Side-chain swaps in a minibinder against a JAB domain-containing protein

The target was a JAB domain-containing protein: MVSVIAGEWIVRYDQGLEQKLRHTRLQALPNETGGAIVGITDFKNKTIILVDVLPEPIDSKSSPAFFVRGEEGQKEALERVQQLTARVVDYVGEWHSHPQGFSAKASNEDDNLIKKLHQKMSVEGLPAVMLIVAENDINIIVR

The starting binder was: MSKELKEQLEKLGMTLDEFEYWVEKFEKILDLLEEEGDEGLDSENYKQLKKYYKEFKRLIEEN

A model of the two together, with the target as the first chain:
């Protein structure tokens, strides 16, 4: 089990999820990849548990320089997770990868993306997670 | 595969492999929460997840 402090939040995930993301990144190289993250937000303990990621939609756009998540099948995939978990597991954010030679440090575009996601999520009083996977590091940002 | 399990898979729109995967995920989540003394979740959400896990595990083990 991995625990990371991100601002006022503790983010937790198992090593199996980390291995899945690193493997998915390797399979997509030299292109970036990504997807939606589902998990559990615990306001009492200021903890976000990352459970899994949804499959990358077929209509996603990717290159060595960017990833833009598509929408095909995502509503249905999220609804199944919600139904299976009595809505305990829900959408918590987004992940994407960086190619070889780049760290997991957020770019200006990444910062803009998490800002927009935060604005959407905050309407419902929820934090938003961005997870970036690079060759040698993982960066987790919560807003 | 039993009729009951088949009907549940059709209701959820998922394969047996996907269903078994999520049962395993439930088990890992519940183990994590027990290690943390139950304070990682709202108790009602934890109760609902536990109820679902028990029913899904029963469906797999009996079918």
């Amino acid at each position: 089990m991995v625990s990371v402090i991100a601002g006022e939040w503790i983010v937790r995930y198992d090593q199996g999820l980390e291995q899945k993301l690193r493997h998915t990144r390797l399979q997509a190289l030299p292109n970036e990849t990504g997807g939606a993250i589902v998990g559990i937000t615990d306001f009492k303990n200021k903890t976000i548990i990352l459970v899994d990621v949804l499959p990358e939609p077929i209509d996603s756009k990717s290159s060595p320089a960017f990833f833009v998540r598509g929408e095909e099948g995502q509503k249905e995939a999220l609804e199944r997770v919600q139904q299976l978990t009595a809505r305990v597991v829900d959408y918590v954010g987004e992940w994407h990868s960086h190619p070889q030679g780049f760290s997991a440090k957020a770019s200006n575009e990444d910062d803009n993306l998490i800002k927009k996601l935060h604005q959407k999520m905050s309407v419902e009083g929820l934090p938003a997670v961005m997870l970036i996977v690079a060759e040698n590091d993982i960066n987790i940002i919560v807003r | 595969m039993s009729k009951e399990l088949k009907e549940q898979l059709e209701k959820l729109g998922m394969t047996l492999d996907e269903f078994e995967y999520w049962v395993e995920k439930f088990e890992k989540i519940l183990d994590l929460l027990e290690e943390e003394g139950d304070e990682g979740l709202d108790s009602e959400n934890y109760k609902q997840l536990k109820k679902y896990y028990k029913e899904f595990k029963r469906l797999i083990e009996e079918n």

All structures and binding effects described here were computed, and would need experiments to confirm them.

The first trial made the swap N45L in the binder's third helix, where the asparagine lay against target V88. The variant ranked alongside the starting design in predicted binding, so the start remained the baseline, the design to beat. Leucine reached target I40 as well as V88, but binder F26, Q48 and L49 lost contacts with target L84 through A86, which may have offset the gain.

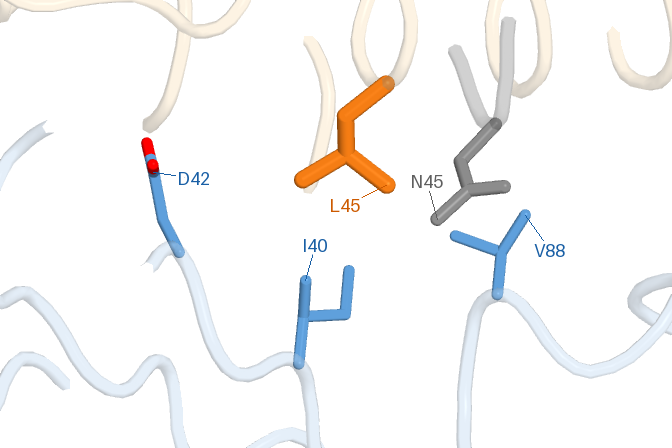
N45L with target I40, D42 and V88, showing the old side chain in gray, the new one in orange and target residues in blue. Only one of the repeated predictions is pictured each time, with dashes for its possible hydrogen bonds; the discussion ignores those that don't recur across predictions.

Trial 2 combined Y21W and F56V. Binder Y21 had hydrogen-bonded to target D52, and F56 had rested on target L84. The computed outcome was negative for binding, and the baseline stood. The complex could not be modelled reliably, so the loss of a hydroxyl at one position and a ring at the other were only possible causes.

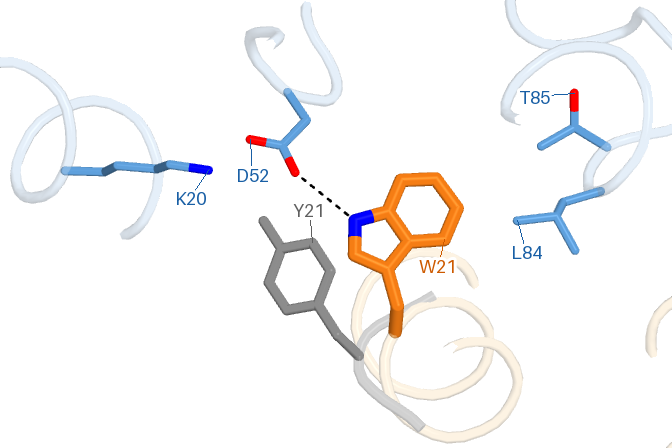
Y21W with target K20, D52, L84 and T85.

Trial 3 tested L12N in the first helix, where leucine touched target L84. The swap was predicted to leave binding about as it was, and was not kept. Asparagine still met L84, suggesting that this contact did not require a hydrophobic side chain.

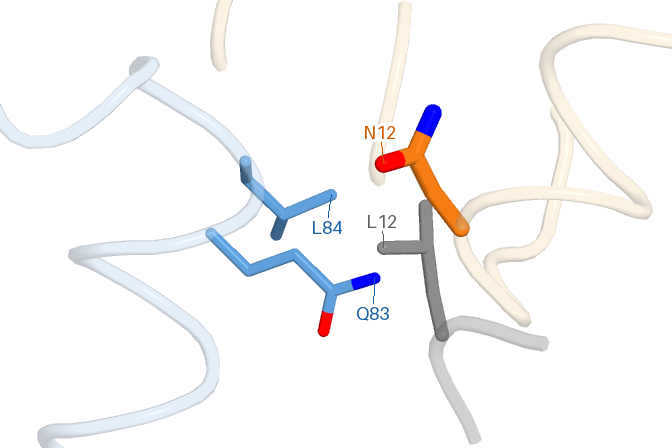
L12N with target Q83 and L84.

Trial 4 made E39D in the loop between the second and third helices, where glutamate only grazed target N45. Modelled recognition of the target was essentially unchanged, and the baseline stayed. Aspartate formed a salt bridge with target K44, perhaps worth little because water competes for such charges.

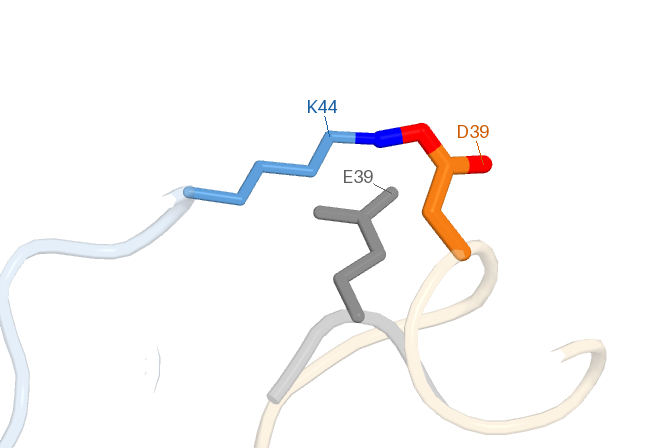
E39D with target K44, the old binder laid onto the new pose.

Trial 5 made D38Y in the same loop, replacing an aspartate with no lasting target contact. Placed in the baseline, it shifted predicted binding very favorably and was carried forward. Tyrosine lay against target I40 and D42, while binder K25 and L33 gained contacts with target V51 and I40, and binder G37 made a backbone hydrogen bond to target N45. The ring probably covered exposed nonpolar surface, and removing a negative charge near target D42 may also have helped.

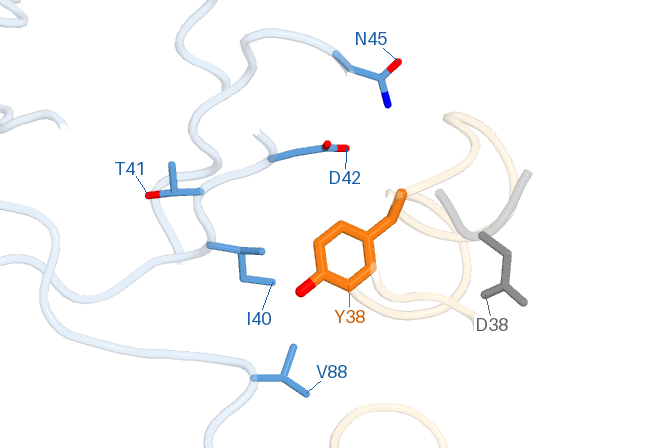
D38Y with target I40, T41, D42, N45 and V88, the old binder laid onto the new pose.

Trial 6 paired Y52N and F56Y in the third helix. Both old rings touched target L84, and Y52 also met target A86. The variant ranked above the baseline in predicted binding and replaced it. Binder N52 hydrogen-bonded to the backbone of target L84, Y56 stayed against that leucine, and binder F19 joined it. A short amide suits an exposed backbone group, although neither swap could be credited alone.

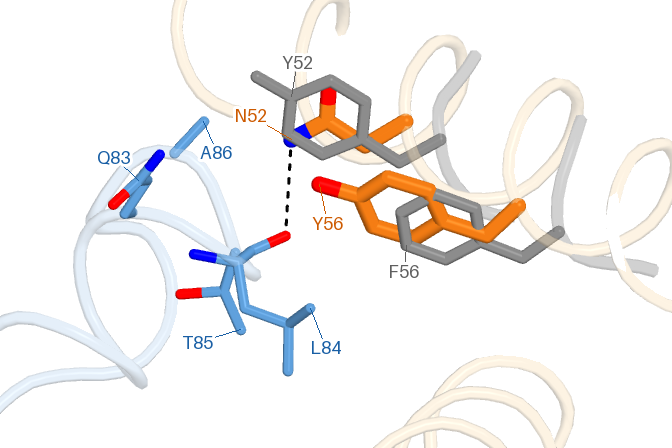
Y52N and F56Y with target Q83, L84, T85 and A86.

Trial 7 introduced two loop swaps, M14H and G37H. Methionine had touched target L84, and glycine had made the backbone hydrogen bond to target N45. Computed against the baseline, the outcome was strongly negative, and both were dropped. H37 kept the bond and H14 met target R80 and L84, but binder L12 and F19 left L84. Poorer cover of that leucine, or strain from replacing a flexible glycine, could have been responsible.

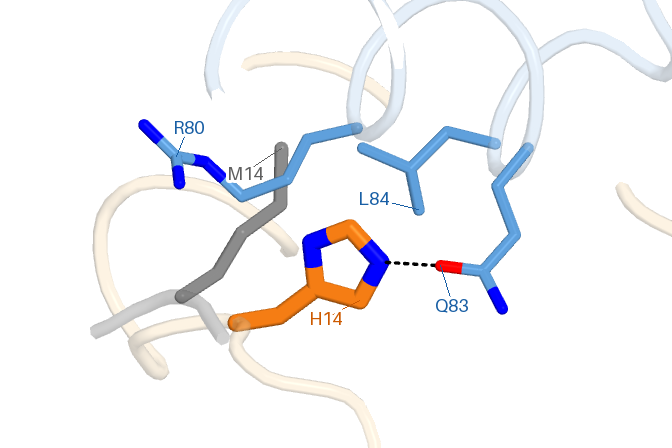
M14H with target R80, Q83 and L84.

Trial 8 combined I29V, at a second-helix contact with target V51, and Y38H, at the ring lying on target I40 and D42. The pair weakened predicted binding and was set aside. Valine still reached V51, but histidine held no stable contact, and binder W22 and L33 lost target V51 and I40, respectively. The smaller side chains probably left this hydrophobic strand surface less well covered.

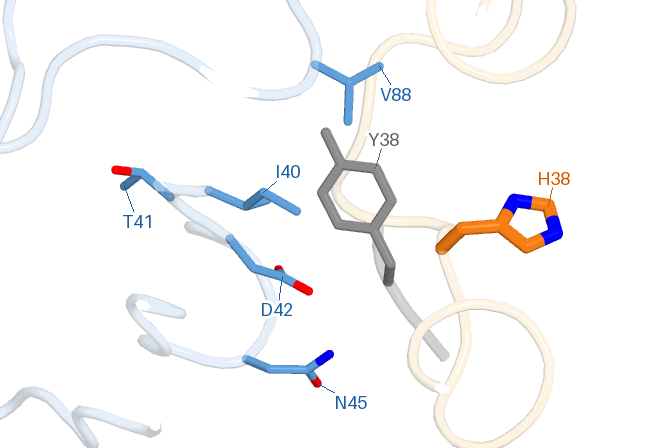
Y38H with target I40, T41, D42, N45 and V88.

Trial 9 made L33I and Y56G, at helical residues that touched target I40 and L84, respectively. In this variant, modelled recognition was far poorer, so the baseline held. Isoleucine only brushed target I40 and I49, glycine had no steady partner, and binder F19 lost target L84. Both hydrophobic patches were apparently thinned, and glycine may also have loosened its helix.

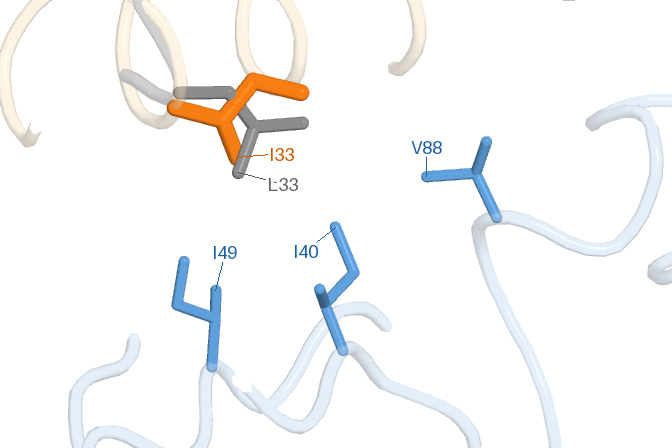
L33I with target I40, I49 and V88.

Trial 10 paired E36Y with N45L. Binder E36, in the second helix, had a salt bridge to target R12 and a backbone hydrogen bond to target N45, while the binder's own N45 skimmed target T85 through V88. The swaps shifted predicted binding very unfavorably and were discarded. Tyrosine touched R12 without either bond, leucine made little contact, and binder L33 and Y38 lost target I40. Since N45L had been neutral on an earlier baseline, the missing charge pair was the likelier cause.

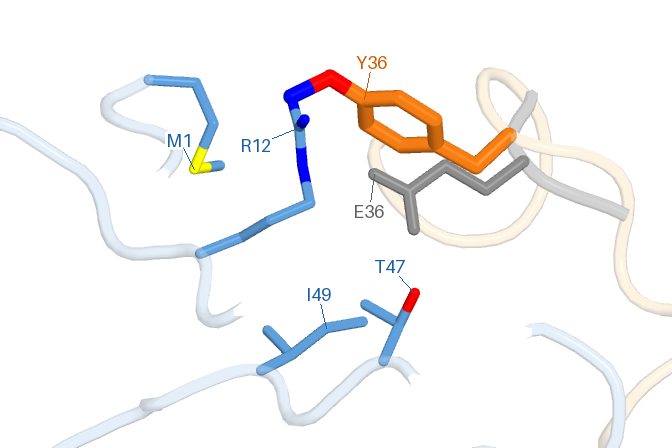
E36Y with target M1, R12, T47 and I49.

Trial 11 combined E39R and Y56F. In this baseline, binder E39 lay along target D42, F43 and K44, with a backbone hydrogen bond to the first and hydrogen bonds to the backbones of the other two. Y56 touched target L84. The variant ranked far below the baseline in predicted binding and was not kept. Phenylalanine retained L84, but arginine lost the bonds to F43 and K44. A carboxylate can accept hydrogen bonds from backbone amides, which may have outweighed its repulsion from D42, though the missing tyrosine hydroxyl could also have mattered.

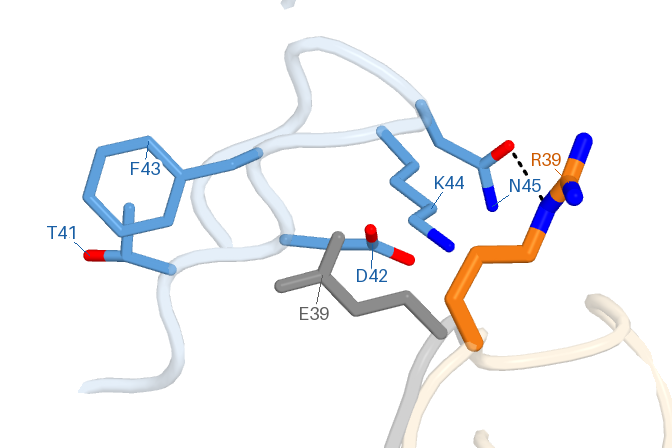
E39R with target T41, D42, F43, K44 and N45.

Trial 12 tested M14W alone, at the loop methionine touching target L84. The computed effect on binding was negative, and methionine stayed. Tryptophan met target R80 and L84, but binder L12 lost its contact with L84, suggesting that the bulky ring crowded a neighbor.

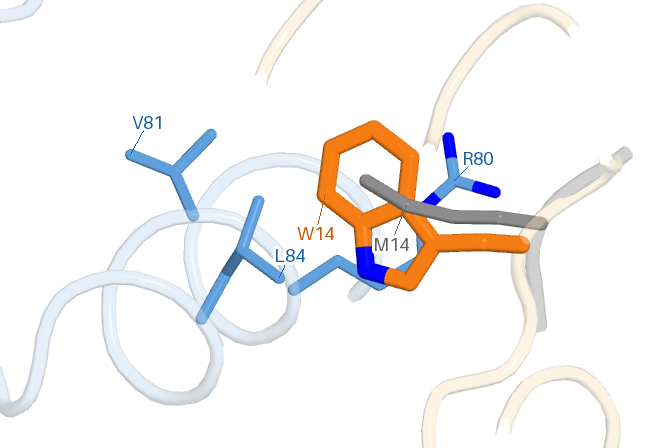
M14W with target R80, V81 and L84.

Trial 13 made M14Y and N52W, where methionine touched target L84 and asparagine bonded to its backbone. Together they greatly weakened predicted binding and were dropped. Tyrosine met target R80, Q83 and L84 and hydrogen-bonded to Q83, while tryptophan exchanged the backbone bond for contact with target A86. Binder L12 and F26 lost L84, so the added contacts seemed to come at the expense of the existing fit.

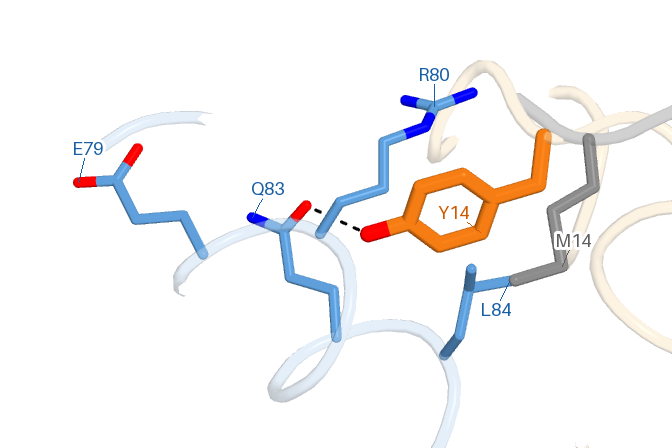
M14Y with target E79, R80, Q83 and L84, the old binder laid onto the new pose.

Trial 14 paired K25I with Y38F. The second-helix lysine had hydrogen-bonded to the backbone of target V51 and formed a salt bridge with target D52, while tyrosine covered target I40 and D42. Modelled recognition was much poorer, and the baseline remained. Isoleucine scarcely reached V51, and phenylalanine lay against target D42, T47 and I49, away from I40. Losing lysine's polar anchors was a plausible cause, along with the loop's lost backbone bonds to target D42 and N45.

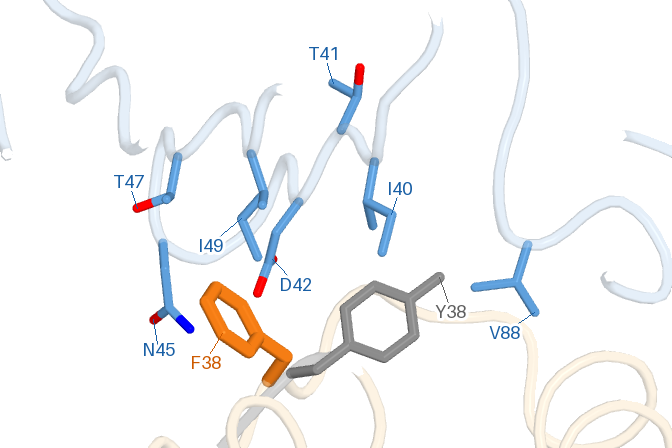
Y38F with target I40, T41, D42, N45, T47, I49 and V88.

Trial 15 combined E39H and N45I, replacing the glutamate bonded to target D42 through K44 and the asparagine loosely adjoining target T85 through V88. Placed in the baseline, they moved predicted binding sharply downward and were not retained. Neither new residue made more than a glancing contact, and the binder shifted, with W22, L32 and L33 losing strand contacts. This was consistent with E39 helping to hold the binder in place.

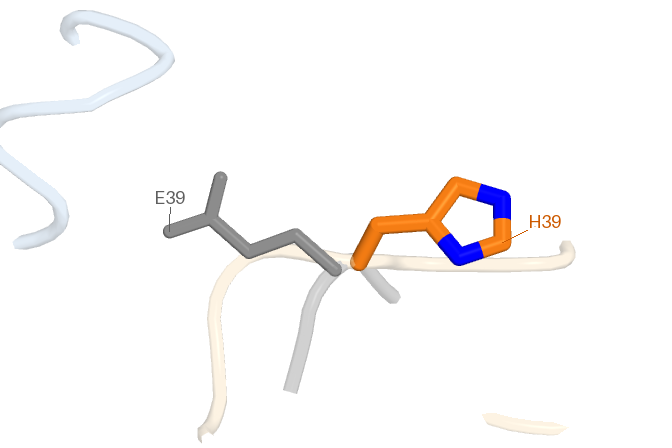
E39H, the old binder laid onto the new pose, with no target residue close enough to be drawn.

Trial 16 made Q48Y in the third helix, where glutamine rested against target A86. The variant ranked far below the baseline in predicted binding, so glutamine stayed. Tyrosine still touched A86, but binder N52 lost its hydrogen bond to the backbone of target L84. The larger ring may have disturbed that bond from one helical turn away.

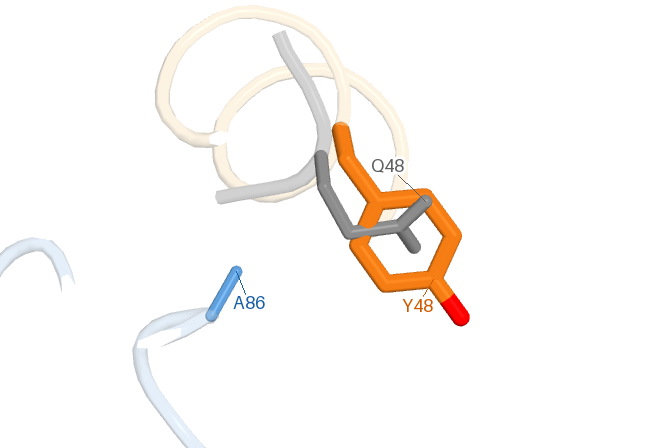
Q48Y with target A86.

Trial 17 paired F19M, at a second-helix contact with target L84, and N45F, at the fringe of target T85 through V88. The computed outcome was negative, and neither was kept. Methionine made no lasting contact, and the new phenylalanine only grazed target A86 and V88, so a useful contact was probably lost without compensation.

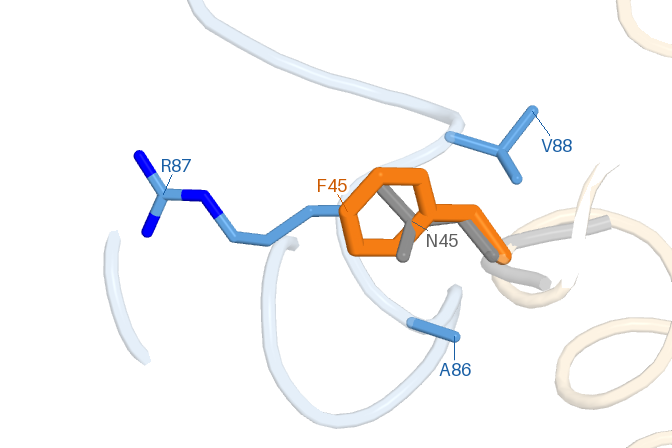
N45F with target A86, R87 and V88.

Trial 18 combined Y21K and Y38F. Binder Y21 had hydrogen-bonded to target K20 and D52, and Y38 had covered target I40 and D42. The pair left predicted binding about the same, and the baseline was unchanged. Lysine found no steady partner, whereas phenylalanine kept both contacts. This suggested that Y21's bonds were dispensable and that the ring at position 38 mattered more than its hydroxyl, making K25I the likelier liability in trial 14.

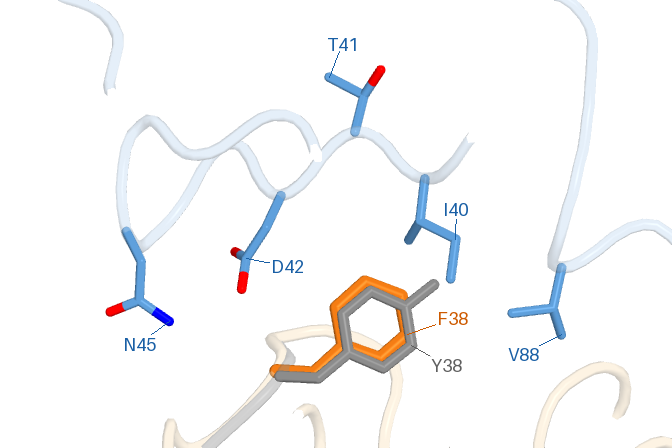
Y38F with target I40, T41, D42, N45 and V88.

Trial 19 made F26M in the second helix and L49F in the third. Phenylalanine had touched target L84 and T85, and leucine target T85 and V88. Modelled recognition was better, and both swaps were carried forward. M26 kept L84, F49 kept T85 and V88, and binder Y46 gained contact with V88. Moving aromatic bulk between the helices may have improved their joint fit, though neither swap was tested alone.

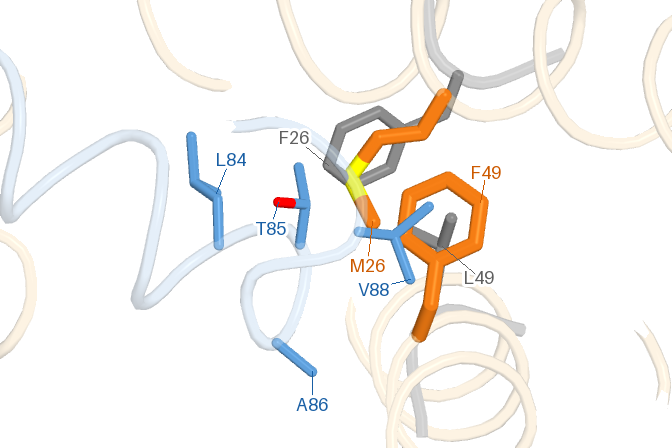
L49F and F26M with target L84, T85, A86 and V88.

The best design overall carried D38Y, Y52N, F56Y, F26M and L49F. Its interface was modelled with confidence, and it ranked far above the start in predicted binding.

Its sequence was: MSKELKEQLEKLGMTLDEFEYWVEKMEKILDLLEEEGYEGLDSENYKQFKKNYKEYKRLIEEN

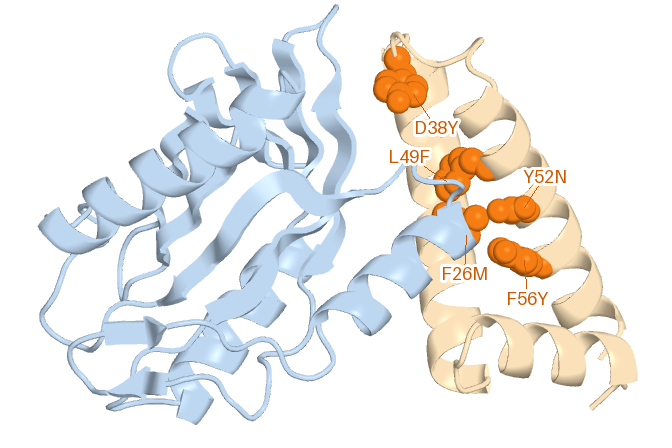
The whole final complex, with the target pale blue, the binder pale orange and side chains that differ from the start as orange spheres.

The predictions favored a binder that covered two largely hydrophobic patches. On the target's strands, I40, I49 and V51 were met by binder W22, I29, L32 and L33 and by a tyrosine, or possibly phenylalanine, at position 38. Target L84 through V88 were surrounded by binder F19, W22, M26, Y46, F49 and Y56. Around these patches, the favored polar groups were a lysine at binder position 25 for target V51 and D52, a carboxylate at 36 for target R12, another at 39 for the backbone of target F43 and K44, and a small amide at 52 for the backbone of target L84.

The predictions disfavored rings at binder positions 14 and 48. They also went against variants that shrank position 56 or removed the polar anchors, although that evidence came from paired swaps. Binder positions 12, 21 and 45 tolerated some change, but no variant with a hydrophobic residue at 45 improved predicted binding. Added bulk appeared useful where it covered open target surface and left the main neighboring contacts in place.